# Substitutions in a minibinder against the sensor histidine kinase RcsC

The target was the bacterial sensor histidine kinase RcsC.

Target sequence: MRLRVVVVDDDELIRSLTSSALESRGYEVIACSEPLFCPVYLDRKCPCPQNQLCCDVIITDINMPNMTGLEFIENQRKNGCKVPYMAIMSGSWTDAELEQAKSLGCHVFRKPLSIDVFDEWLDECEKSIDPNRKLSDFPYKNQQD

Starting binder: MSRSERQREAIAKLERTIRKLLRLLADHIRESPDPDSPDYKMKLEMLIDLIEYFARKLEEEMQ

Predicted complex (target, then binder):
Amino acid sequence: MRLRVVVVDDDELIRSLTSSALESRGYEVIACSEPLFCPVYLDRKCPCPQNQLCCDVIITDINMPNMTGLEFIENQRKNGCKVPYMAIMSGSWTDAELEQAKSLGCHVFRKPLSIDVFDEWLDECEKSIDPNRKLSDFPYKNQQD
Amino acid sequence: MSRSERQREAIAKLERTIRKLLRLLADHIRESPDPDSPDYKMKLEMLIDLIEYFARKLEEEMQ
């Protein structure tokens, strides 16, 4: 099954390695250095029609300049984002961060990302996602060029 | 596309991925400002893990 995945990480190497793992599964990968340049970033209420997703999965680093991964996911939830799977990566997790991620409905990964752990989670995402779902066009495609 | 053509395409894709990862590994080793840092070691481990994973995939595809 071909998923559309958004990857957000300010570290160029980690962003590239995460993208390579996802691309090996045949996924469409949109990689961004920060949330605000991401075409899925919501600066207002989600414009997507019912049953039309901007992407299937968002994977973000927690520690980024200007906006943390937790702040990014909280913004997406507040603005009605319909993306079914969101995950956050961190080199270390405090109890407060884990509780916030849980309340936002996020999966958590610890860096370095184990490929076997990553594959297992992606398999679960594929089992749950409707293969007949519609994916939208991004409203800000030119910002990725 | 025949089964043989799909296999050859899968092998070629895996080889390109492994070559990309080897270039990233070499760049990481040459360009790191602090090779003793936990950040350097974490990235090195992720690179090695992915290279080993794709090498196993390549071996499986060639059997």
């Amino acid at each position: 099954m071909r998923l559309r995945v958004v990857v957000v990480d300010d570290d160029e190497l980690i962003r590239s390695l995460t993208s390579s793992a996802l691309e090996s599964r045949g996924y469409e990968v949109i990689a961004c250095s920060e949330p605000l340049f991401c075409p899925v970033y919501l600066d207002r209420k989600c414009p997507c029609p019912q049953n039309q997703l901007c992407c299937d999965v968002i994977i973000t680093d927690i520690n980024m300049p200007n906006m943390t991964g937790l702040e990014f996911i909280e913004n997406q939830r507040k603005n009605g984002c319909k993306v079914p799977y969101m995950a956050i990566m961190s080199g270390s997790w405090t109890d407060a961060e884990l509780e916030q991620a849980k309340s936002l409905g996020c999966h958590v990964f610890r860096k370095p990302l184990s490929i076997d752990v990553f594959d297992e989670w992606l398999d679960e995402c594929e089992k749950s996602i409707d293969p007949n779902r519609k994916l939208s066009d991004f409203p800000y495609k030119n910002q990725q060029d | 596309m025949s089964r043989s053509e799909r296999q050859r395409e899968a092998i070629a894709k895996l080889e390109r991925t492994i070559r990309k990862l080897l270039r990233l590994l070499a760049d990481h080793i040459r360009e790191s400002p602090d090779p003793d840092s936990p950040d350097y070691k974490m990235k090195l481990e992720m690179l090695i893990d992915l290279i080993e994973y794709f090498a196993r995939k390549l071996e499986e595809e060639m059997q």

All structures here, and every gain, loss or lack of change, were computed rather than measured.

## Round 1: D49L + R56L

D49L + R56L, both in helix 2, turned the starting design into a much poorer predicted binder. Binder D49 had hydrogen-bonded to the backbone of target I115 and rested against that residue. A leucine side chain cannot make this bond, and L49 only grazed target L113. Position 56 gave up a faint contact with target D116. D49L looked the likelier culprit, although the pair was not separated.

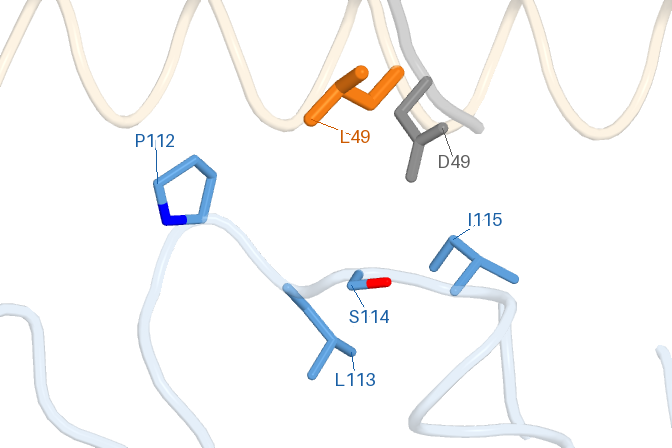
D49L near target P112, L113, S114 and I115, with the old side chain gray, the new one orange and target residues blue. In every panel, a dashed line is a polar contact in that particular model; the discussion ignores those that don't recur across predictions.

## Round 2: K13M + R56E

With K13M + R56E, predicted binding was reduced relative to the start. Binder K13, in helix 1, had brushed target E23, as R56 had brushed target D116, and neither replacement held a contact. Removing two positive charges near acidic target residues, while adding a negative one, may have weakened longer-range attraction.

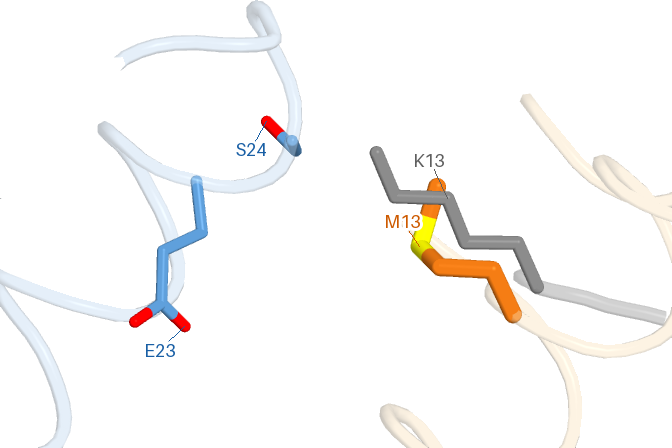
K13M beside target E23 and S24.

## Round 3: K43E + F54E

The modelled interface deteriorated with K43E + F54E in helix 2. Binder K43 had formed a salt bridge with target D11. Glutamate still lay against target L13 and I14, but now put two negative charges together, a plausible penalty. At binder position 54, packing against target S24 became a hydrogen bond. Extra contacts from binder M46 and L50 did not rescue the pair.

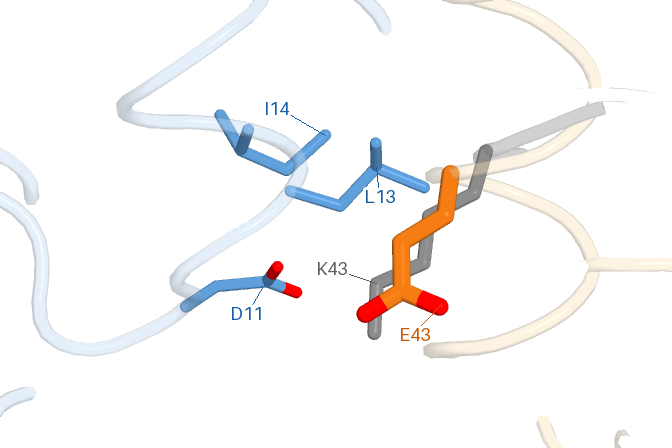
K43E with target D11, L13 and I14.

## Round 4: K13N + Y53I

K13N + Y53I sharply reduced predicted binding. In helix 2, binder Y53 had both leaned on target I115 and hydrogen-bonded to target D119, and isoleucine kept only the nonpolar contact. Binder D49 also lost its backbone hydrogen bond, while N13 made no lasting contact. Losing these neighbouring polar anchors probably mattered more than the peripheral change at 13.

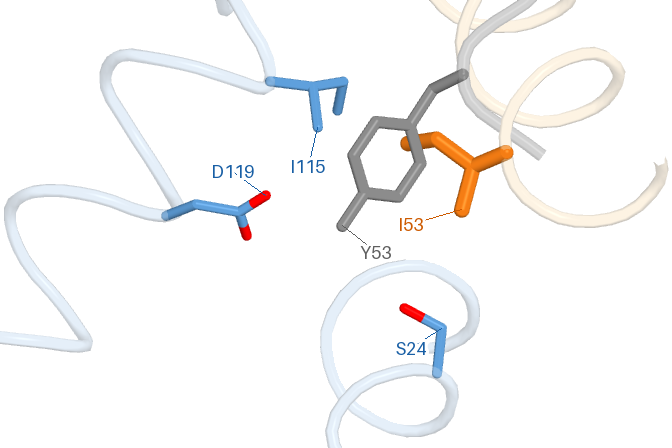
Y53I among target S24, I115 and D119.

## Round 5: K43Q + L47P

K43Q + L47P gave a far poorer predicted binder. It could not be placed reliably on the target, so there were no new contacts to interpret. Previously, binder K43 had paired with target D11, and binder L47 had covered target L13 and L17. Proline lacks the backbone NH that a helix needs and may have disrupted helix 2, on top of the charge lost at 43.

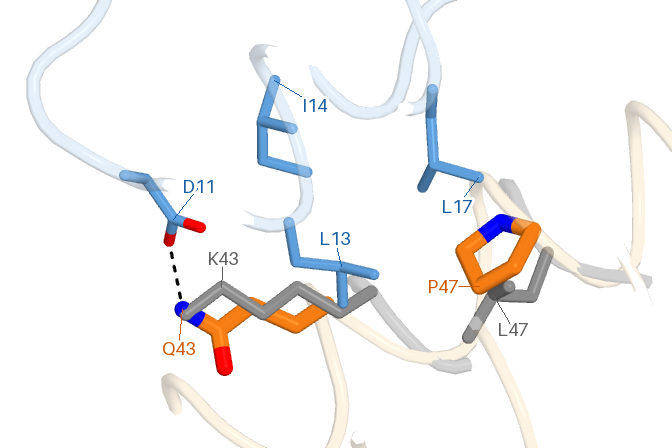
K43Q and L47P with target D11, L13, I14 and L17.

## Round 6: L24E + L50F

L24E + L50F gave a better predicted binder than the start. In helix 1, E24 retained the leucine's contact with target L13 and added a hydrogen bond to target S16. Glutamate can serve such a mixed surface with its nonpolar stem and polar tip.

In helix 2, F50 met target L17 and I115 as leucine had, perhaps filling the space between them more fully. Binder F54 gained packing against target I115, while binder D49 lost it. Neither substitution could be credited alone, and both were carried forward in the running best.

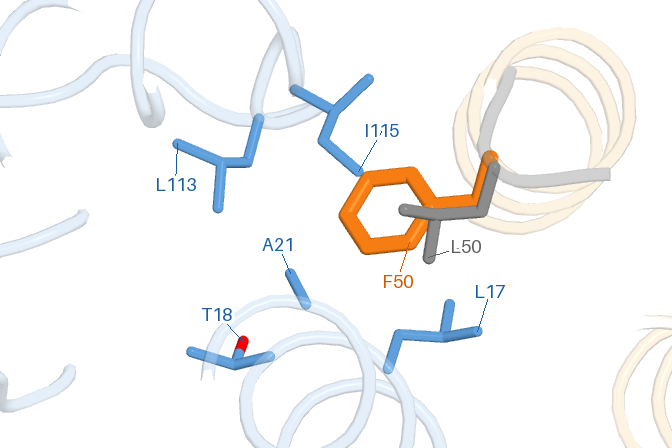
L50F among target L17, T18, A21, L113 and I115.

## Round 7: M42F + F50Y

Against the new running best, M42F + F50Y greatly reduced predicted binding. Both helix 2 positions kept their target partners: I14, K111 and P112 for residue 42, and L17 and I115 for residue 50. Only the contact of binder M46 with target L113 disappeared, which hardly explained so large a drop. A hydroxyl in a nonpolar site, or a rigid ring replacing flexible methionine, could have been costly.

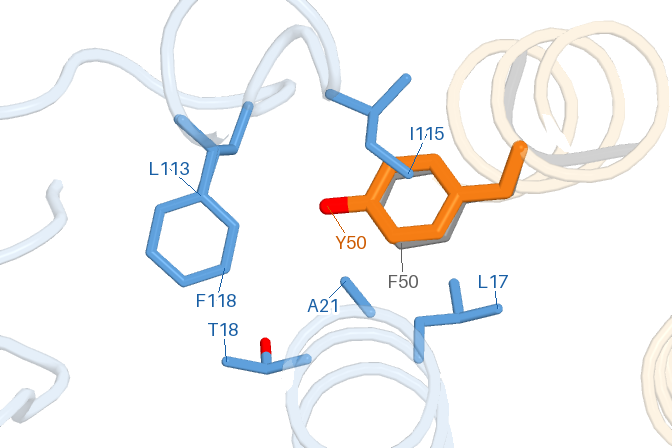
F50Y with target L17, A21, L113, I115 and F118.

## Round 8: M42H + F50Y

M42H + F50Y produced a much poorer predicted binder, and no dependable arrangement of the complex emerged. The recurrence of F50Y cast suspicion on its hydroxyl. However, both rounds also removed binder M42 from its place against target I14, K111 and P112, so either position could have been responsible.

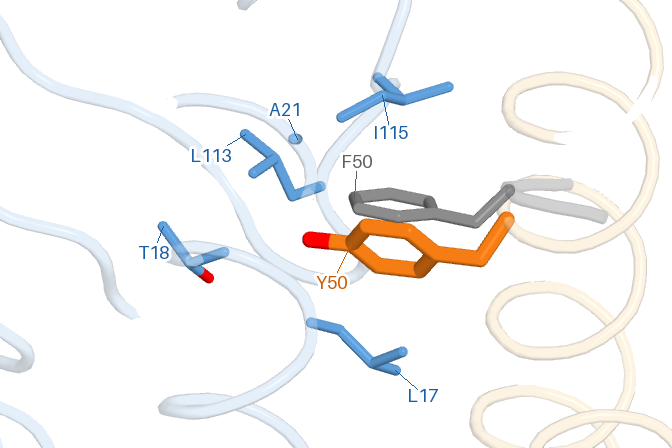
F50Y near target L17, T18, A21, L113 and I115.

## Round 9: H28N + L47N

After H28N + L47N, predicted binding was essentially unchanged, and the pair was not kept. Binder N28, in helix 1, touched target L13 as histidine had, while binder N47 held on to target L17 but left L13. New packing from binder L21, K43 and M46 may have offset the losses, which included the hydrogen bond from binder D49. Leucine at 47 was thus dispensable in this combination.

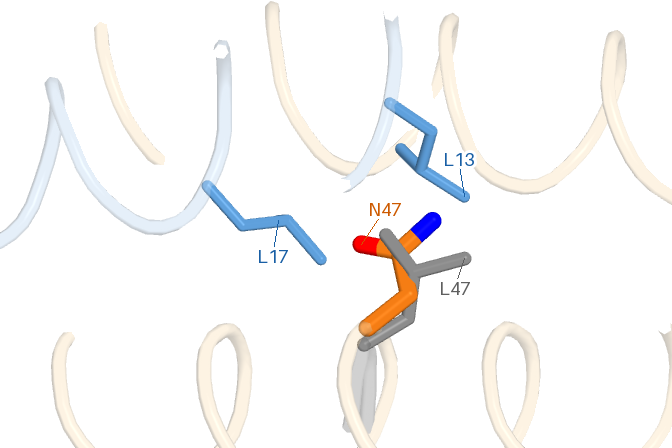
L47N beside target L13 and L17.

## Round 10: E24K + K43R

E24K + K43R made the modelled interface deteriorate severely. Binder K24 traded the hydrogen bond to target S16 for a salt bridge with target E12, and binder K20 lost its bond to S16 too. Binder R43 preserved the salt bridge with target D11 but no longer reached target I14. Charge pairing was evidently not enough, and the abandoned serine or the bulkier arginine tip may have outweighed it.

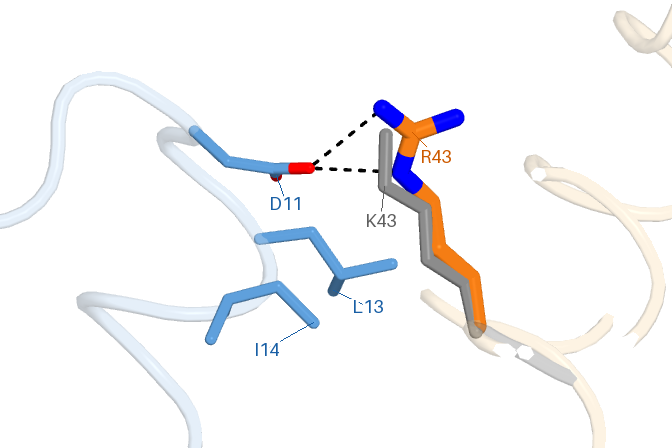
K43R with target D11, L13 and I14.

## Round 11: H28V + F50V

The H28V + F50V variant was a poorer predicted binder. Binder V28 scarcely reached target L13. Binder V50 still met target L17 and I115, but valine is smaller than phenylalanine and less suited to a helix, so it probably filled the site less well. Hydrogen bonds from binder K20 to target S20 and from binder E24 to target S16 also vanished.

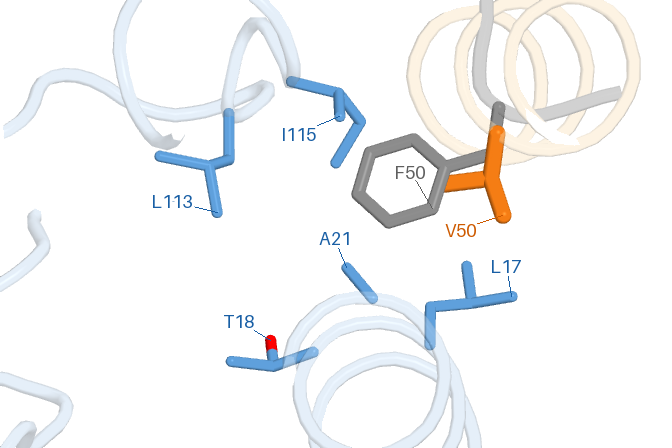
F50V among target L17, T18, A21, L113 and I115.

## Round 12: E9I + L21H

With E9I + L21H in helix 1, predicted binding was improved. Binder L21 had only skimmed target L17, whereas H21 lay against target S16, L17 and S20 and hydrogen-bonded to S20. A flat ring with polar nitrogens is a reasonable match for a leucine flanked by serines.

Binder M46, F50 and F54 gained packing, although binder K20, H28 and K43 each lost an interaction. Position 9 had no stable target contact before or after, making L21H the likelier contributor, though it was not tested alone. Both substitutions joined the running best.

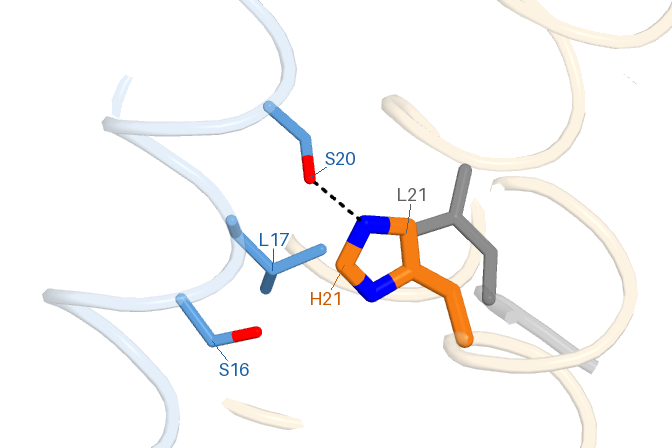
L21H beside target S16, L17 and S20.

## Round 13: T17F + K43H

T17F + K43H was a far poorer predicted binder than the updated running best. In helix 1, binder T17 had hardly met target S20, while F17 pressed against target L17 and S20. Binder H43 replaced the salt bridge to target D11 with a hydrogen bond. Elsewhere, binder K20, E24 and E45 lost contacts. Crowding by the new ring and weaker attraction to D11 were both possible causes.

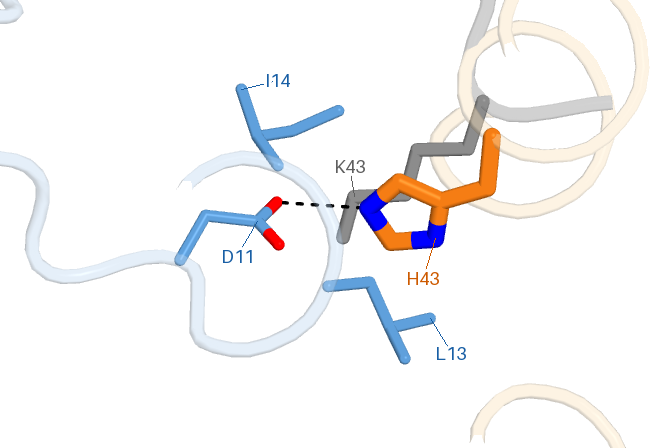
K43H with target D11, L13 and I14.

## Round 14: D49V + F54L

D49V + F54L reduced predicted binding. Binder V49 stayed against target I115 but, like leucine earlier, could not hydrogen-bond to its backbone. Binder F54 had spanned target S20 and A21, and L54 reached only S20. Binder E24 also lost its bond to target S16. Since round 9 had tolerated losing the D49 bond, the decline may have reflected several losses together.

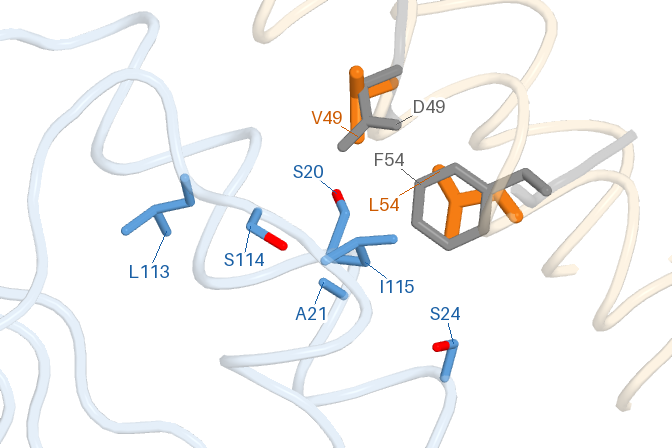
F54L and D49V with target S20, A21, S24, L113, S114 and I115.

## Round 15: T17F + Y53W

Under T17F + Y53W, the modelled interface deteriorated markedly. Binder W53 kept the tyrosine's contacts with target I115 and D119, including the hydrogen bond, and added target A21. Binder F17 settled against target S20, but binder H21 and F54 lost their packing on that serine, and binder L47 left target L13. The larger rings seemed to gain contacts at their neighbours' expense.

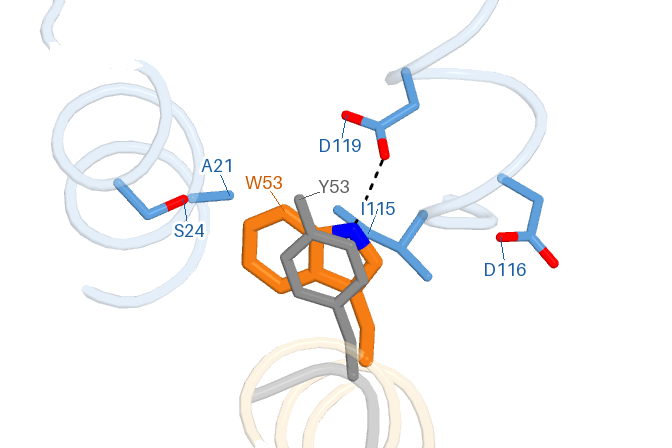
Y53W among target A21, S24, I115, D116 and D119.

## Round 16: D36S + Y53W

D36S + Y53W strongly reduced predicted binding. Binder position 36, in a loop, did not engage the target in either form. W53 again bonded to target D119 and spread onto target A21 and S24, while binder H21 lost packing on target S20, and binder E24 and L47 on target L13. This pointed toward tryptophan disturbing the fit, although an effect on the loop remained possible.

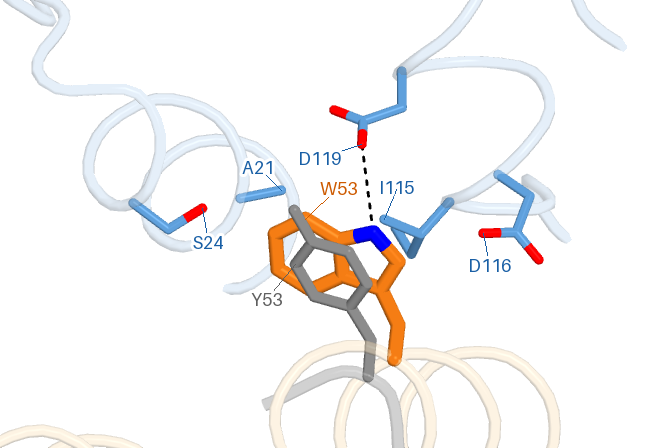
Y53W near target A21, S24, I115, D116 and D119.

## Round 17: K43L + Y53W

Combining K43L + Y53W yielded a much poorer predicted binder. Binder L43 covered target L13 and I14 but could not pair with D11. W53 retained its bond to target D119, which also gained a salt bridge from binder K57, yet binder E24, E45 and M46 lost packing. Tryptophan had now accompanied a large drop with three different partners, suggesting that it was too bulky here.

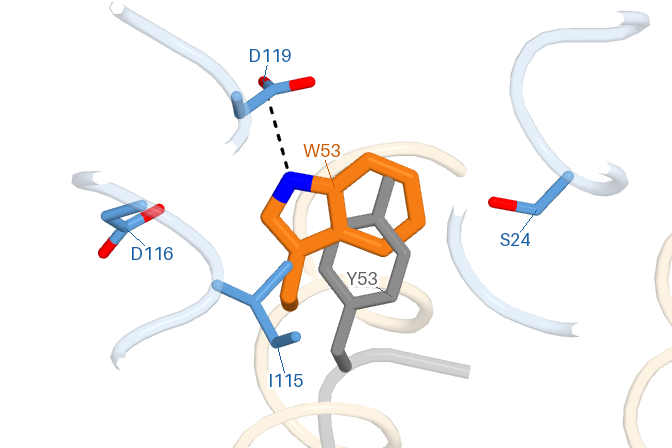
Y53W with target S24, I115, D116 and D119.

## Round 18: L14W + E45A

L14W + E45A left predicted binding about the same, and neither was adopted. In helix 1, binder W14 made a new contact with target S24. In helix 2, binder A45 still touched target P112, suggesting that this contact did not need the glutamate's charge. Binder K20 lost its hydrogen bond to target S16, so small gains and losses may have cancelled.

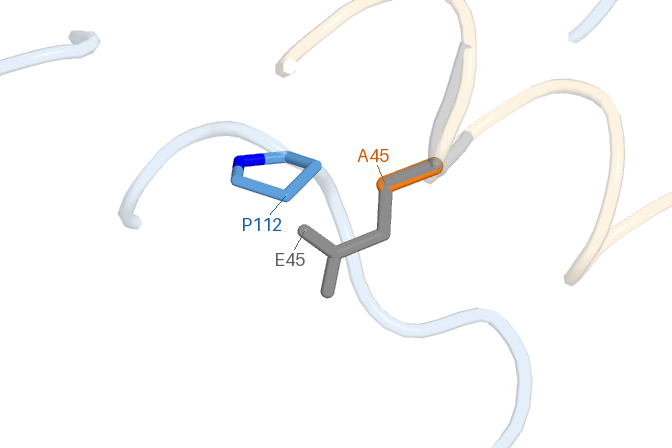
E45A beside target P112.

## Round 19: T17F + E59A

With T17F + E59A, the modelled interface deteriorated greatly. Binder position 59 had no persistent target contact either way. F17 lay on target L17 and S20, while binder H21 lost its packing on S20 and binder E24 let go of target L13 and S16. All three designs containing T17F fell steeply, consistent with the ring unsettling the contacts of helix 1.

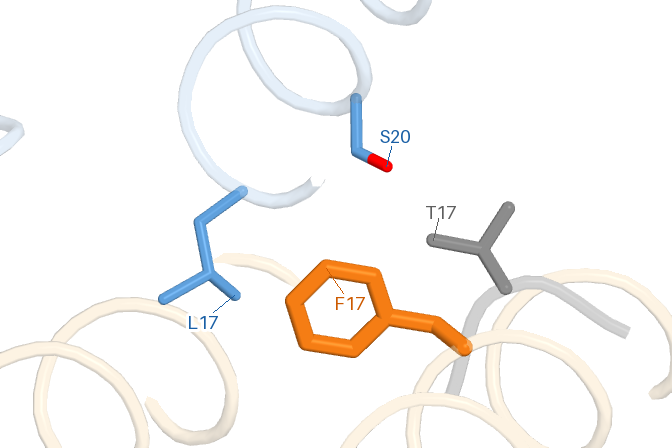
T17F beside target L17 and S20.

## The final design and what the target wants

The best predicted binder overall came from round 12 and carried E9I + L21H + L24E + L50F relative to the start.

Final binder: MSRSERQRIAIAKLERTIRKHLRELADHIRESPDPDSPDYKMKLEMLIDFIEYFARKLEEEMQ

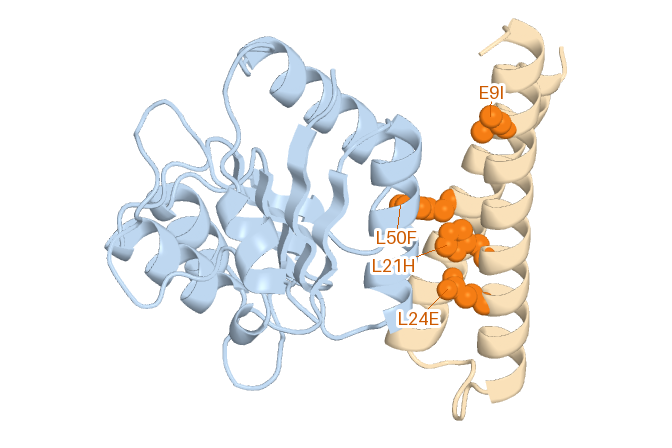
The final complex, with the target pale blue, the binder pale orange and side chains that differ from the start as orange spheres.

The predictions favored a nonpolar centre on binder helix 2. There, M42, M46, L47 and F50 together covered target L13, I14, L17, A21, P112, L113 and I115, with binder F54 alongside on target S20 and A21. At position 50, the best designs had phenylalanine rather than leucine, valine or tyrosine.

Around that centre, they favored matched polar groups: binder K43 for target D11, binder D49 for the backbone of target I115, and binder Y53 for target D119. Binder R56 added a salt bridge to target D116. On helix 1, the preference was for side chains that both pack and hydrogen-bond, with binder H21 engaging target S20, and binder E24 joining K20 at target S16.

Because substitutions came in pairs, individual preferences remained inferences. The predictions argued most consistently against phenylalanine at binder position 17, tryptophan at 53 and replacing K43. They also disfavored tyrosine at 50 combined with a ring at 42, nonpolar residues at 49 and proline within helix 2. Overall, they favored side chains that fitted the nonpolar patch and its polar rim, over extra bulk that cost neighbouring residues their contacts.